Minibinder mutants against a stress responsive protein from Bacillota

The target is a stress responsive protein from Bacillota: MIKHIVMWNIKEELDLNRTRQTLKEKLEALMNTVESLKEISVGFNYNTSEAKRDIVLITSFSDKAGLDAYIIHPAHIEVGEYVRQVTQDRVVVDYEY

The starting design is a 92-residue minibinder: SLRDSFLELAQRIRQALNGKLPDIFYVQLMVYASKLLKILRANSGDPEMRRFAKELAKLRKKLRKLIKKADKARAKSGGKPISAGAADAAAI

Predicted structure:
Amino acid sequence: MIKHIVMWNIKEELDLNRTRQTLKEKLEALMNTVESLKEISVGFNYNTSEAKRDIVLITSFSDKAGLDAYIIHPAHIEVGEYVRQVTQDRVVVDYEY
Amino acid sequence: SLRDSFLELAQRIRQALNGKLPDIFYVQLMVYASKLLKILRANSGDPEMRRFAKELAKLRKKLRKLIKKADKARAKSGGKPISAGAADAAAI
Repeated sequence: MIKHIVMWNIKEELDLNRTRQTLKEKLEALMNTVESLKEISVGFNYNTSEAKRDIVLITSFSDKAGLDAYIIHPAHIEVGEYVRQVTQDRVVVDYEY
Repeated sequence: SLRDSFLELAQRIRQALNGKLPDIFYVQLMVYASKLLKILRANSGDPEMRRFAKELAKLRKKLRKLIKKADKARAKSGGKPISAGAADAAAI
């Protein structure tokens, strides 16, 4: 099993809550189109520390091939353009369990 | 399918090459192209996958040149290179 966990900040010029809600909806919709995606969870950070990220994506896959299929999927490419426009300070962890 | 992934990505790269896509997306497309190219080559027993790999390699080479051109243009204007955003490029 693979976990793919990504965190971002929302760009400062954008409305935090509206942007996170739109991003959550677009990300969760990937569950309907990406067959290799086993689980998806999107969380909004309620904390305001300097170490914060505003939003987290938690996804799971059966194996590395499933994660690769997700990354190159047309739906992921499309959502990724929106994500690139509205986010910054991306960090990522991929791990096996 | 790999065919659908190739068709979508090739279309996006061609849009970039024709000046129809903002340059902030170029490195993201390069990341996707590099990953898909590796997968297509791993499936090279299929003639269609070999054809897609050959075409994607050409598009990727053109995209790399476009990124260098965009970086030069930004440097001339005092801006940051688009390659400096590589950590954000994978997006999700």

The site is largely a helical stretch of the target, from Asp68 to Gln85. It presents a nonpolar patch made of Ile71, Ile72, Pro74 and Ile77, followed by the charged Glu81 and Arg84. The target's His4 and Trp8, on a strand, and Arg90, in a loop, also contribute. The binder meets this surface with its first two helices and its C-terminal tail. All structures and effects described here come from a predictive model, and no binding has been measured. Each mutant is made from and compared with the reference, the best design so far, which is initially the starting design.

The first mutation is tyrosine 32 to serine, in binder helix 2, where the tyrosine lies against the target's Ile71, His76 and Ile77. If we introduce it, we see much looser predicted binding. The mutant cannot be placed reliably on the target, probably because serine is too small and polar to cover the surface under the ring.

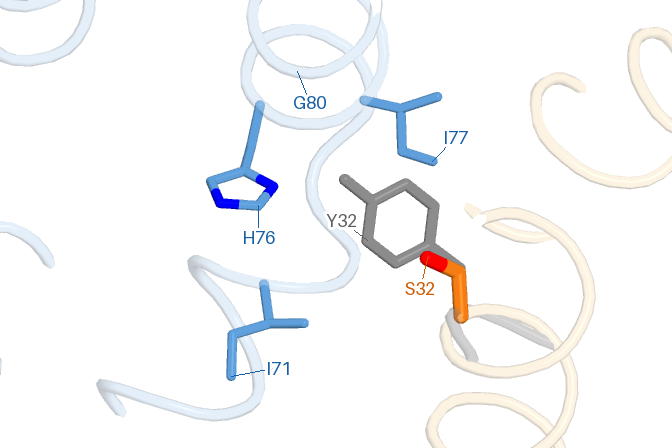
Tyrosine 32 to serine, overlaid on the reference pose near target Ile71, His76 and Ile77, with the old side chain gray, the new one orange and target residues blue. Here and below, any dashes link polar atoms that lie close in one sampled model; some don't hold up in repeat predictions, and the text doesn't count them.

Alanine 89 to arginine alters a tail residue that only grazes target Arg84. Judged against the reference, it confers greatly diminished binding in the model. No dependable pose emerges. A long, positive side chain may be crowded or repelled beside the target's arginine.

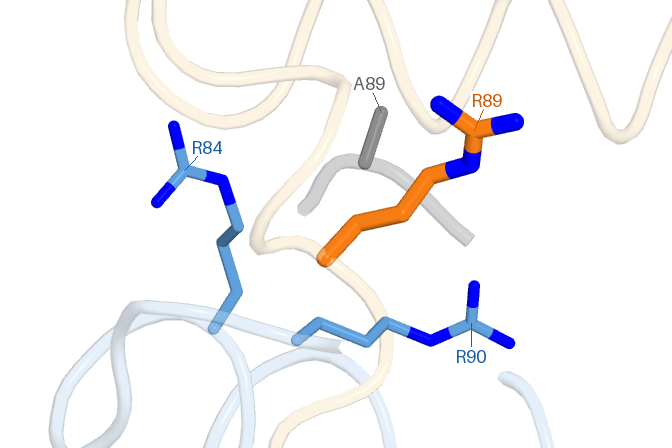
Alanine 89 to arginine, overlaid on the reference pose, with target Arg84 and Arg90.

Arginine 12 to leucine replaces a helix 1 residue that forms a salt bridge with target Glu81. The binder bearing it is predicted to stick far worse than the reference. Its placement is uncertain, but leucine cannot pair with a carboxylate, which suggests that the bridge matters.

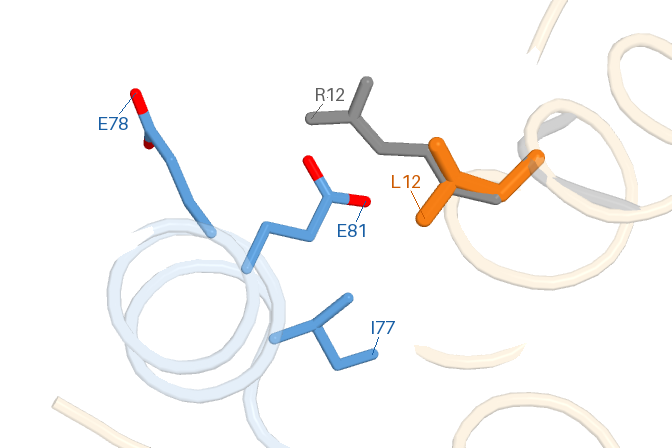
Arginine 12 to leucine, overlaid on the reference pose, with target Ile77, Glu78 and Glu81.

Glycine 85 to glutamate falls in the tail, at a point of faint contact with target Arg84. On this prediction, the mutation would make binding much weaker. There is no trustworthy complex to inspect. One possibility is that the tail needs glycine's small size or backbone freedom.

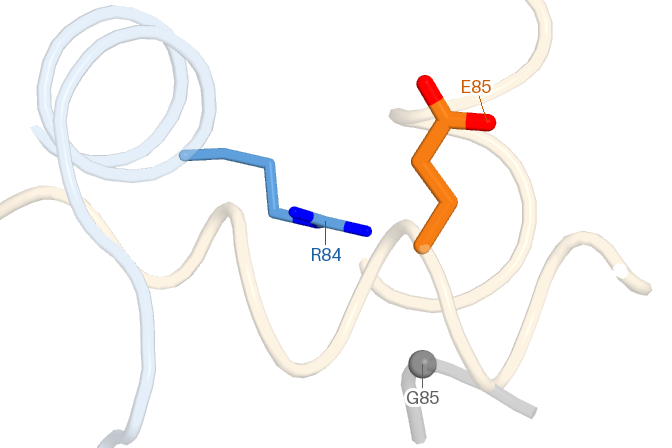
Glycine 85 to glutamate, overlaid on the reference pose, with target Arg84.

Isoleucine 92 to leucine changes the binder's terminal residue, which nestles among target Trp8, Leu27, His76, Val79, Gly80 and Val83 while its backbone hydrogen-bonds to His4 and His76. If we make this swap, predicted binding holds about steady, and the reference is kept. Leucine touches the same target residues plus Tyr70, but loses the bond to His76. The pocket appears to accept either aliphatic shape.

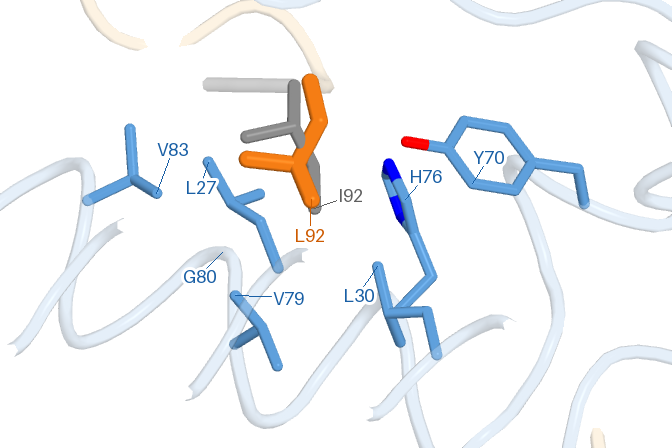
Isoleucine 92 to leucine among target Leu27, Tyr70, His76, Val79 and Val83.

The next mutant pairs aspartate 4 to tryptophan with alanine 90 to serine. Binder Asp4, in helix 1, brushes target Pro74, and Ala90, in the tail, brushes target His76 and Arg90. Against the reference, the pair confers sharply diminished computed binding. The model finds no convincing pose, and the effects of the two mutations cannot be separated.

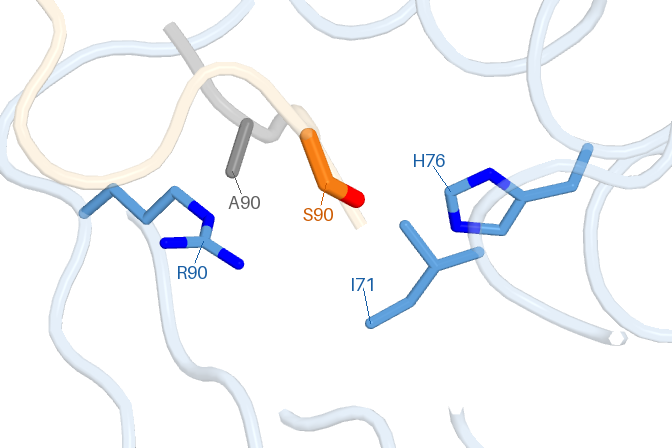
Alanine 90 to serine, with target Ile71, His76 and Arg90.

Aspartate 4 to glutamate keeps the charge near target Pro74 and lengthens the side chain by one carbon. This binder is expected to stick far worse than the reference. It has no reliable placement, and aspartate's slight contact does not explain so large an effect.

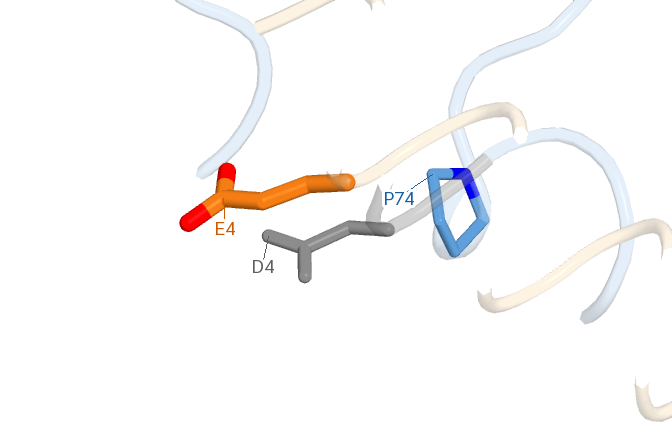
Aspartate 4 to glutamate beside target Pro74.

Aspartate 4 to asparagine keeps the size of that lightly touching residue and removes its charge. On this prediction, binding would be weaker, and the pose is again uncertain. Aspartate may serve the binder's own structure near the start of helix 1, though the contacts cannot show this.

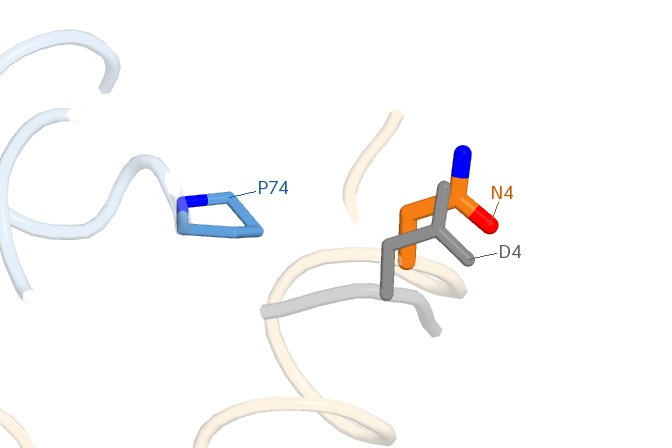
Aspartate 4 to asparagine beside target Pro74.

Lysine 35 to isoleucine changes a helix 2 residue that rests on target Asp68, Ile71 and Ile72 and forms a salt bridge with Asp68. If we introduce it, we see much tighter predicted binding, and this mutant becomes the reference. Ile35 keeps the same neighbors without the bridge, and binder Glu8 now reaches target Ile77. A branched hydrocarbon probably suits the target's two isoleucines well enough to outweigh the lost charge pair.

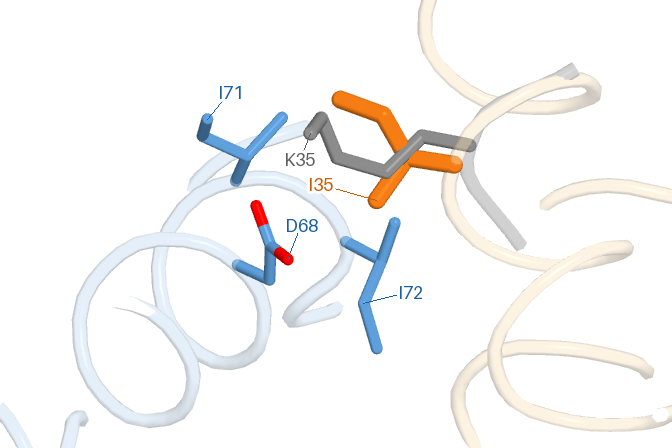
Lysine 35 to isoleucine, with target Asp68, Ile71 and Ile72.

Alanine 70 to arginine lies in binder helix 3, where alanine has no lasting contact with the target. Judged against the reference, it confers essentially no change in modelled binding and is not kept. Arginine makes no lasting contact either, which likely explains the result, although binder Ile24 now leans on target Arg84.

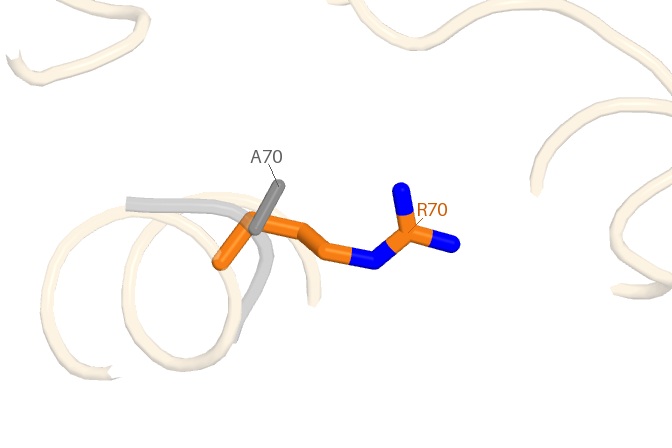
Alanine 70 to arginine, with no target residue near enough to draw.

Isoleucine 24 to tyrosine comes together with isoleucine 92 to histidine. The backbone of Ile24, in helix 2, hydrogen-bonds to target Arg84, while Ile92 fills the pocket at target Trp8. The binder bearing both is predicted to stick worse than the reference. Tyr24 keeps its bond and also lies against Arg84. His92 loses target Val79, gains Gly80 and trades a backbone bond to His4 for one to Tyr70. A polar ring may suit this greasy pocket poorly, but either mutation could be responsible.

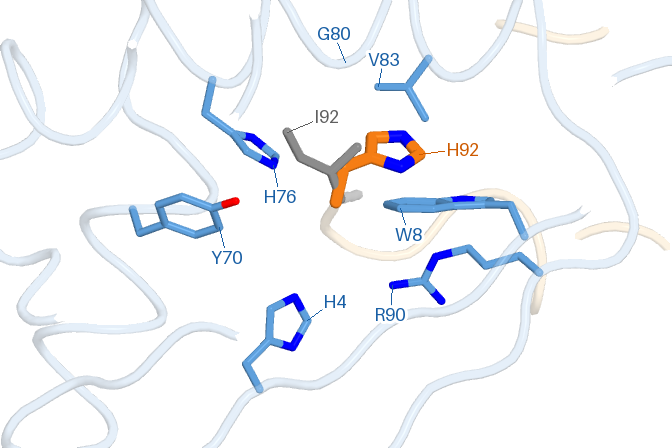
Isoleucine 92 to histidine among target His4, Trp8, Tyr70, His76 and Val83.

Another mutant combines isoleucine 24 to leucine, at the backbone bond to target Arg84, with isoleucine 35 to threonine, over target Asp68, Ile71 and Ile72. On this prediction, the pair would weaken binding. Both positions keep their contacts, Leu24 also rests on Arg84, and target Asp68 gains a salt bridge from binder Lys38 and a contact from binder Ile39. Smaller, more polar threonine plausibly covers the target's isoleucines less well, though it is not tested alone.

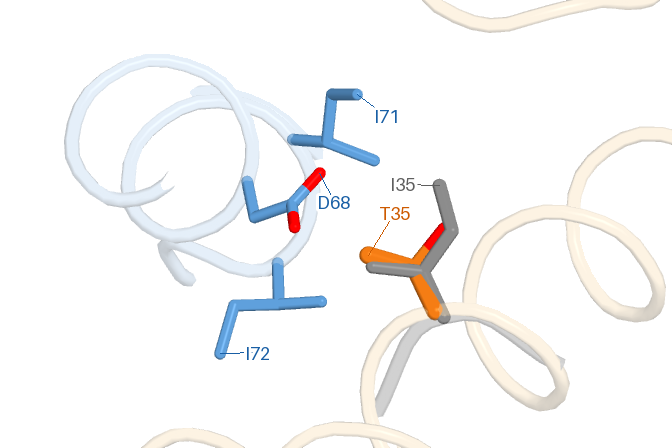
Isoleucine 35 to threonine, with target Asp68, Ile71 and Ile72.

Leucine 9 to isoleucine reshapes a helix 1 residue that scarcely reaches target Ile77. If we introduce it, computed binding tightens, and the mutant becomes the reference, with Ile35 retained. Ile9 sits against target Ile72 and Ile77, while binder Asp88 loses a hydrogen bond to the backbone of target Asp89. Branching nearer the backbone seems to fit the nonpolar patch more closely.

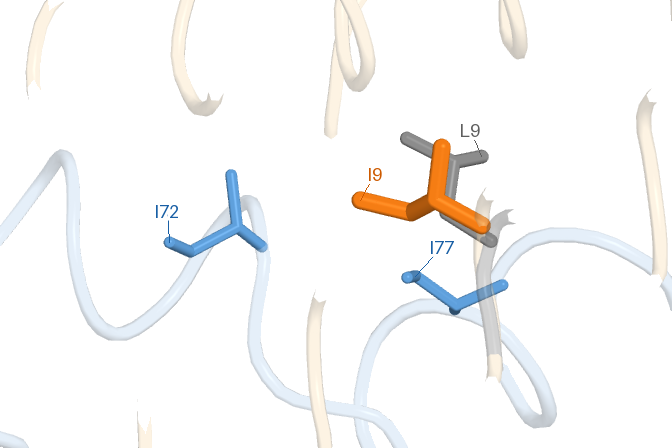
Leucine 9 to isoleucine, with target Ile72 and Ile77.

Tyrosine 32 to isoleucine is paired with alanine 91 to aspartate. Tyr32 covers target Ile71, His76 and Ile77, while Ala91, in the tail, touches Ile71 and bonds through its backbone to target Arg90. Relative to the reference, the pair confers diminished predicted binding. Ile32 touches target Ile72 and Ile77, binder Glu8 loses Ile77, and binder Ile9 loses Ile72. Asp91 adds a salt bridge to Arg90 but sits near the like charge of target Asp94. The missing ring, the repulsion or both may account for the loss.

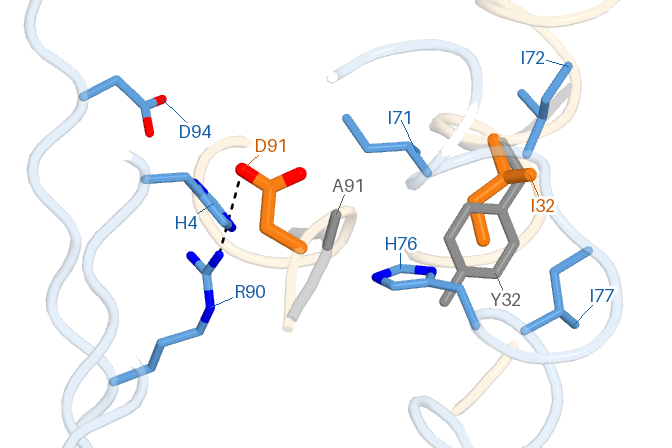
Alanine 91 to aspartate and tyrosine 32 to isoleucine, with target Ile71, Ile72, Ile77, Arg90 and Asp94.

Glutamate 8 to threonine accompanies glutamine 28 to aspartate. Glu8, in helix 1, lies on target Pro74 and Ile77, and Gln28, in helix 2, hydrogen-bonds to the backbone of target Gly80. The binder bearing both is expected to stick better than the reference, and replaces it. Thr8 keeps the same partners, and Asp28 forms a salt bridge with target Arg84 instead of the earlier bond. Binder Ile24 now rests on Arg84 rather than bonding to it, and Ala91 gains contacts with target Trp8 and Gly80, while Ile9 and Tyr32 lose target Ile72 and His76, respectively. The new charge pair and the removal of a charge from the nonpolar patch could each help, but neither is isolated.

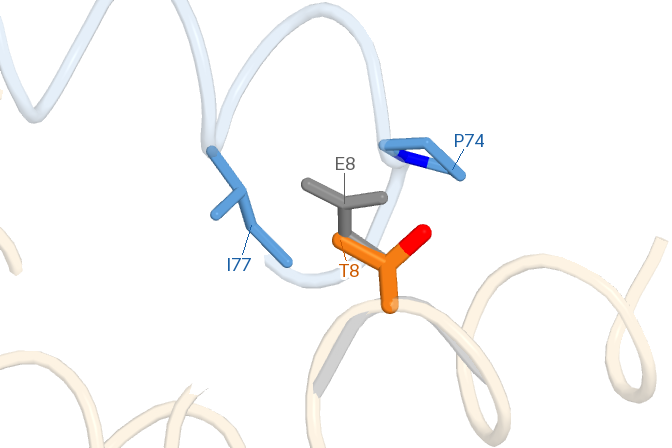
Glutamate 8 to threonine, with target Pro74 and Ile77.

Alanine 90 to glutamine changes a tail residue whose backbone now hydrogen-bonds to target Arg90. On this prediction, binding would be about the same, so the reference stands. Gln90 only skims that arginine, suggesting that the bond contributes little.

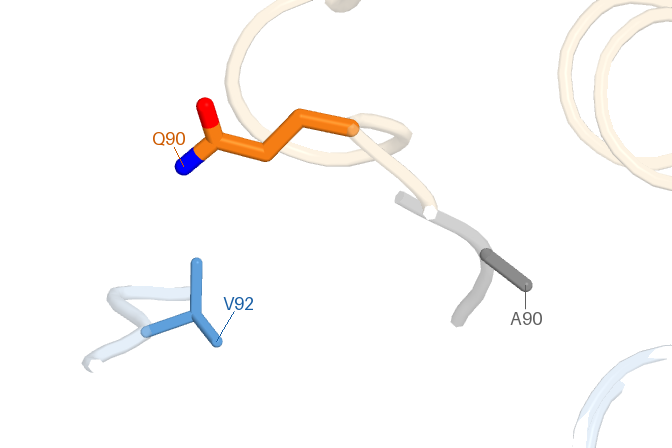
Alanine 90 to glutamine, with the reference binder overlaid on the new pose, near target Val92.

The best design overall carries Thr8, Ile9, Asp28 and Ile35, and is predicted to bind far better than the start, with a confidently modelled interface: SLRDSFLTIAQRIRQALNGKLPDIFYVDLMVYASILLKILRANSGDPEMRRFAKELAKLRKKLRKLIKKADKARAKSGGKPISAGAADAAAI

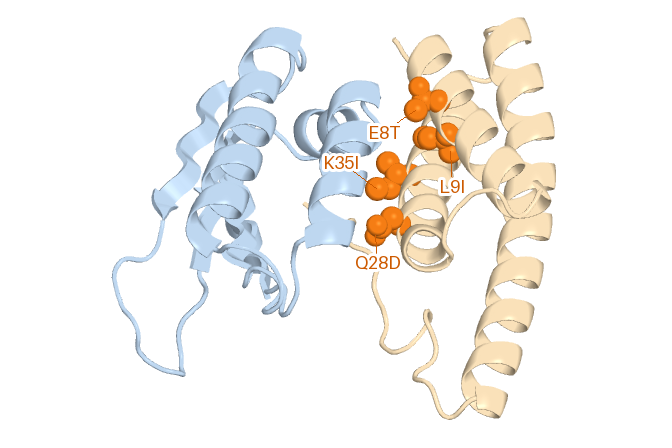
The whole final complex, with the target pale blue, the binder pale orange and side chains that differ from the start as orange spheres.

The predictions favor a binder that covers the target's Ile71, Ile72 and Ile77 with largely nonpolar side chains: isoleucine at binder positions 35 and 9 and the tyrosine ring at 32. Binder Ser5, Phe25 and Leu36 also sit in the interface, though none is varied. Target Glu81 and Arg84 appear best met by opposite charges, from binder Arg12 and Asp28, the latter tested only together with Thr8. In the tail, position 92 favors isoleucine or leucine for the pocket at target Trp8.

The predictions disfavor serine at binder position 32, leucine at 12, a return to lysine at 35, glutamate at 85, arginine at 89 and every tested replacement of Asp4. Threonine at 35, isoleucine at 32, aspartate at 91 and histidine at 92 also look best avoided, although that evidence comes only from paired mutations.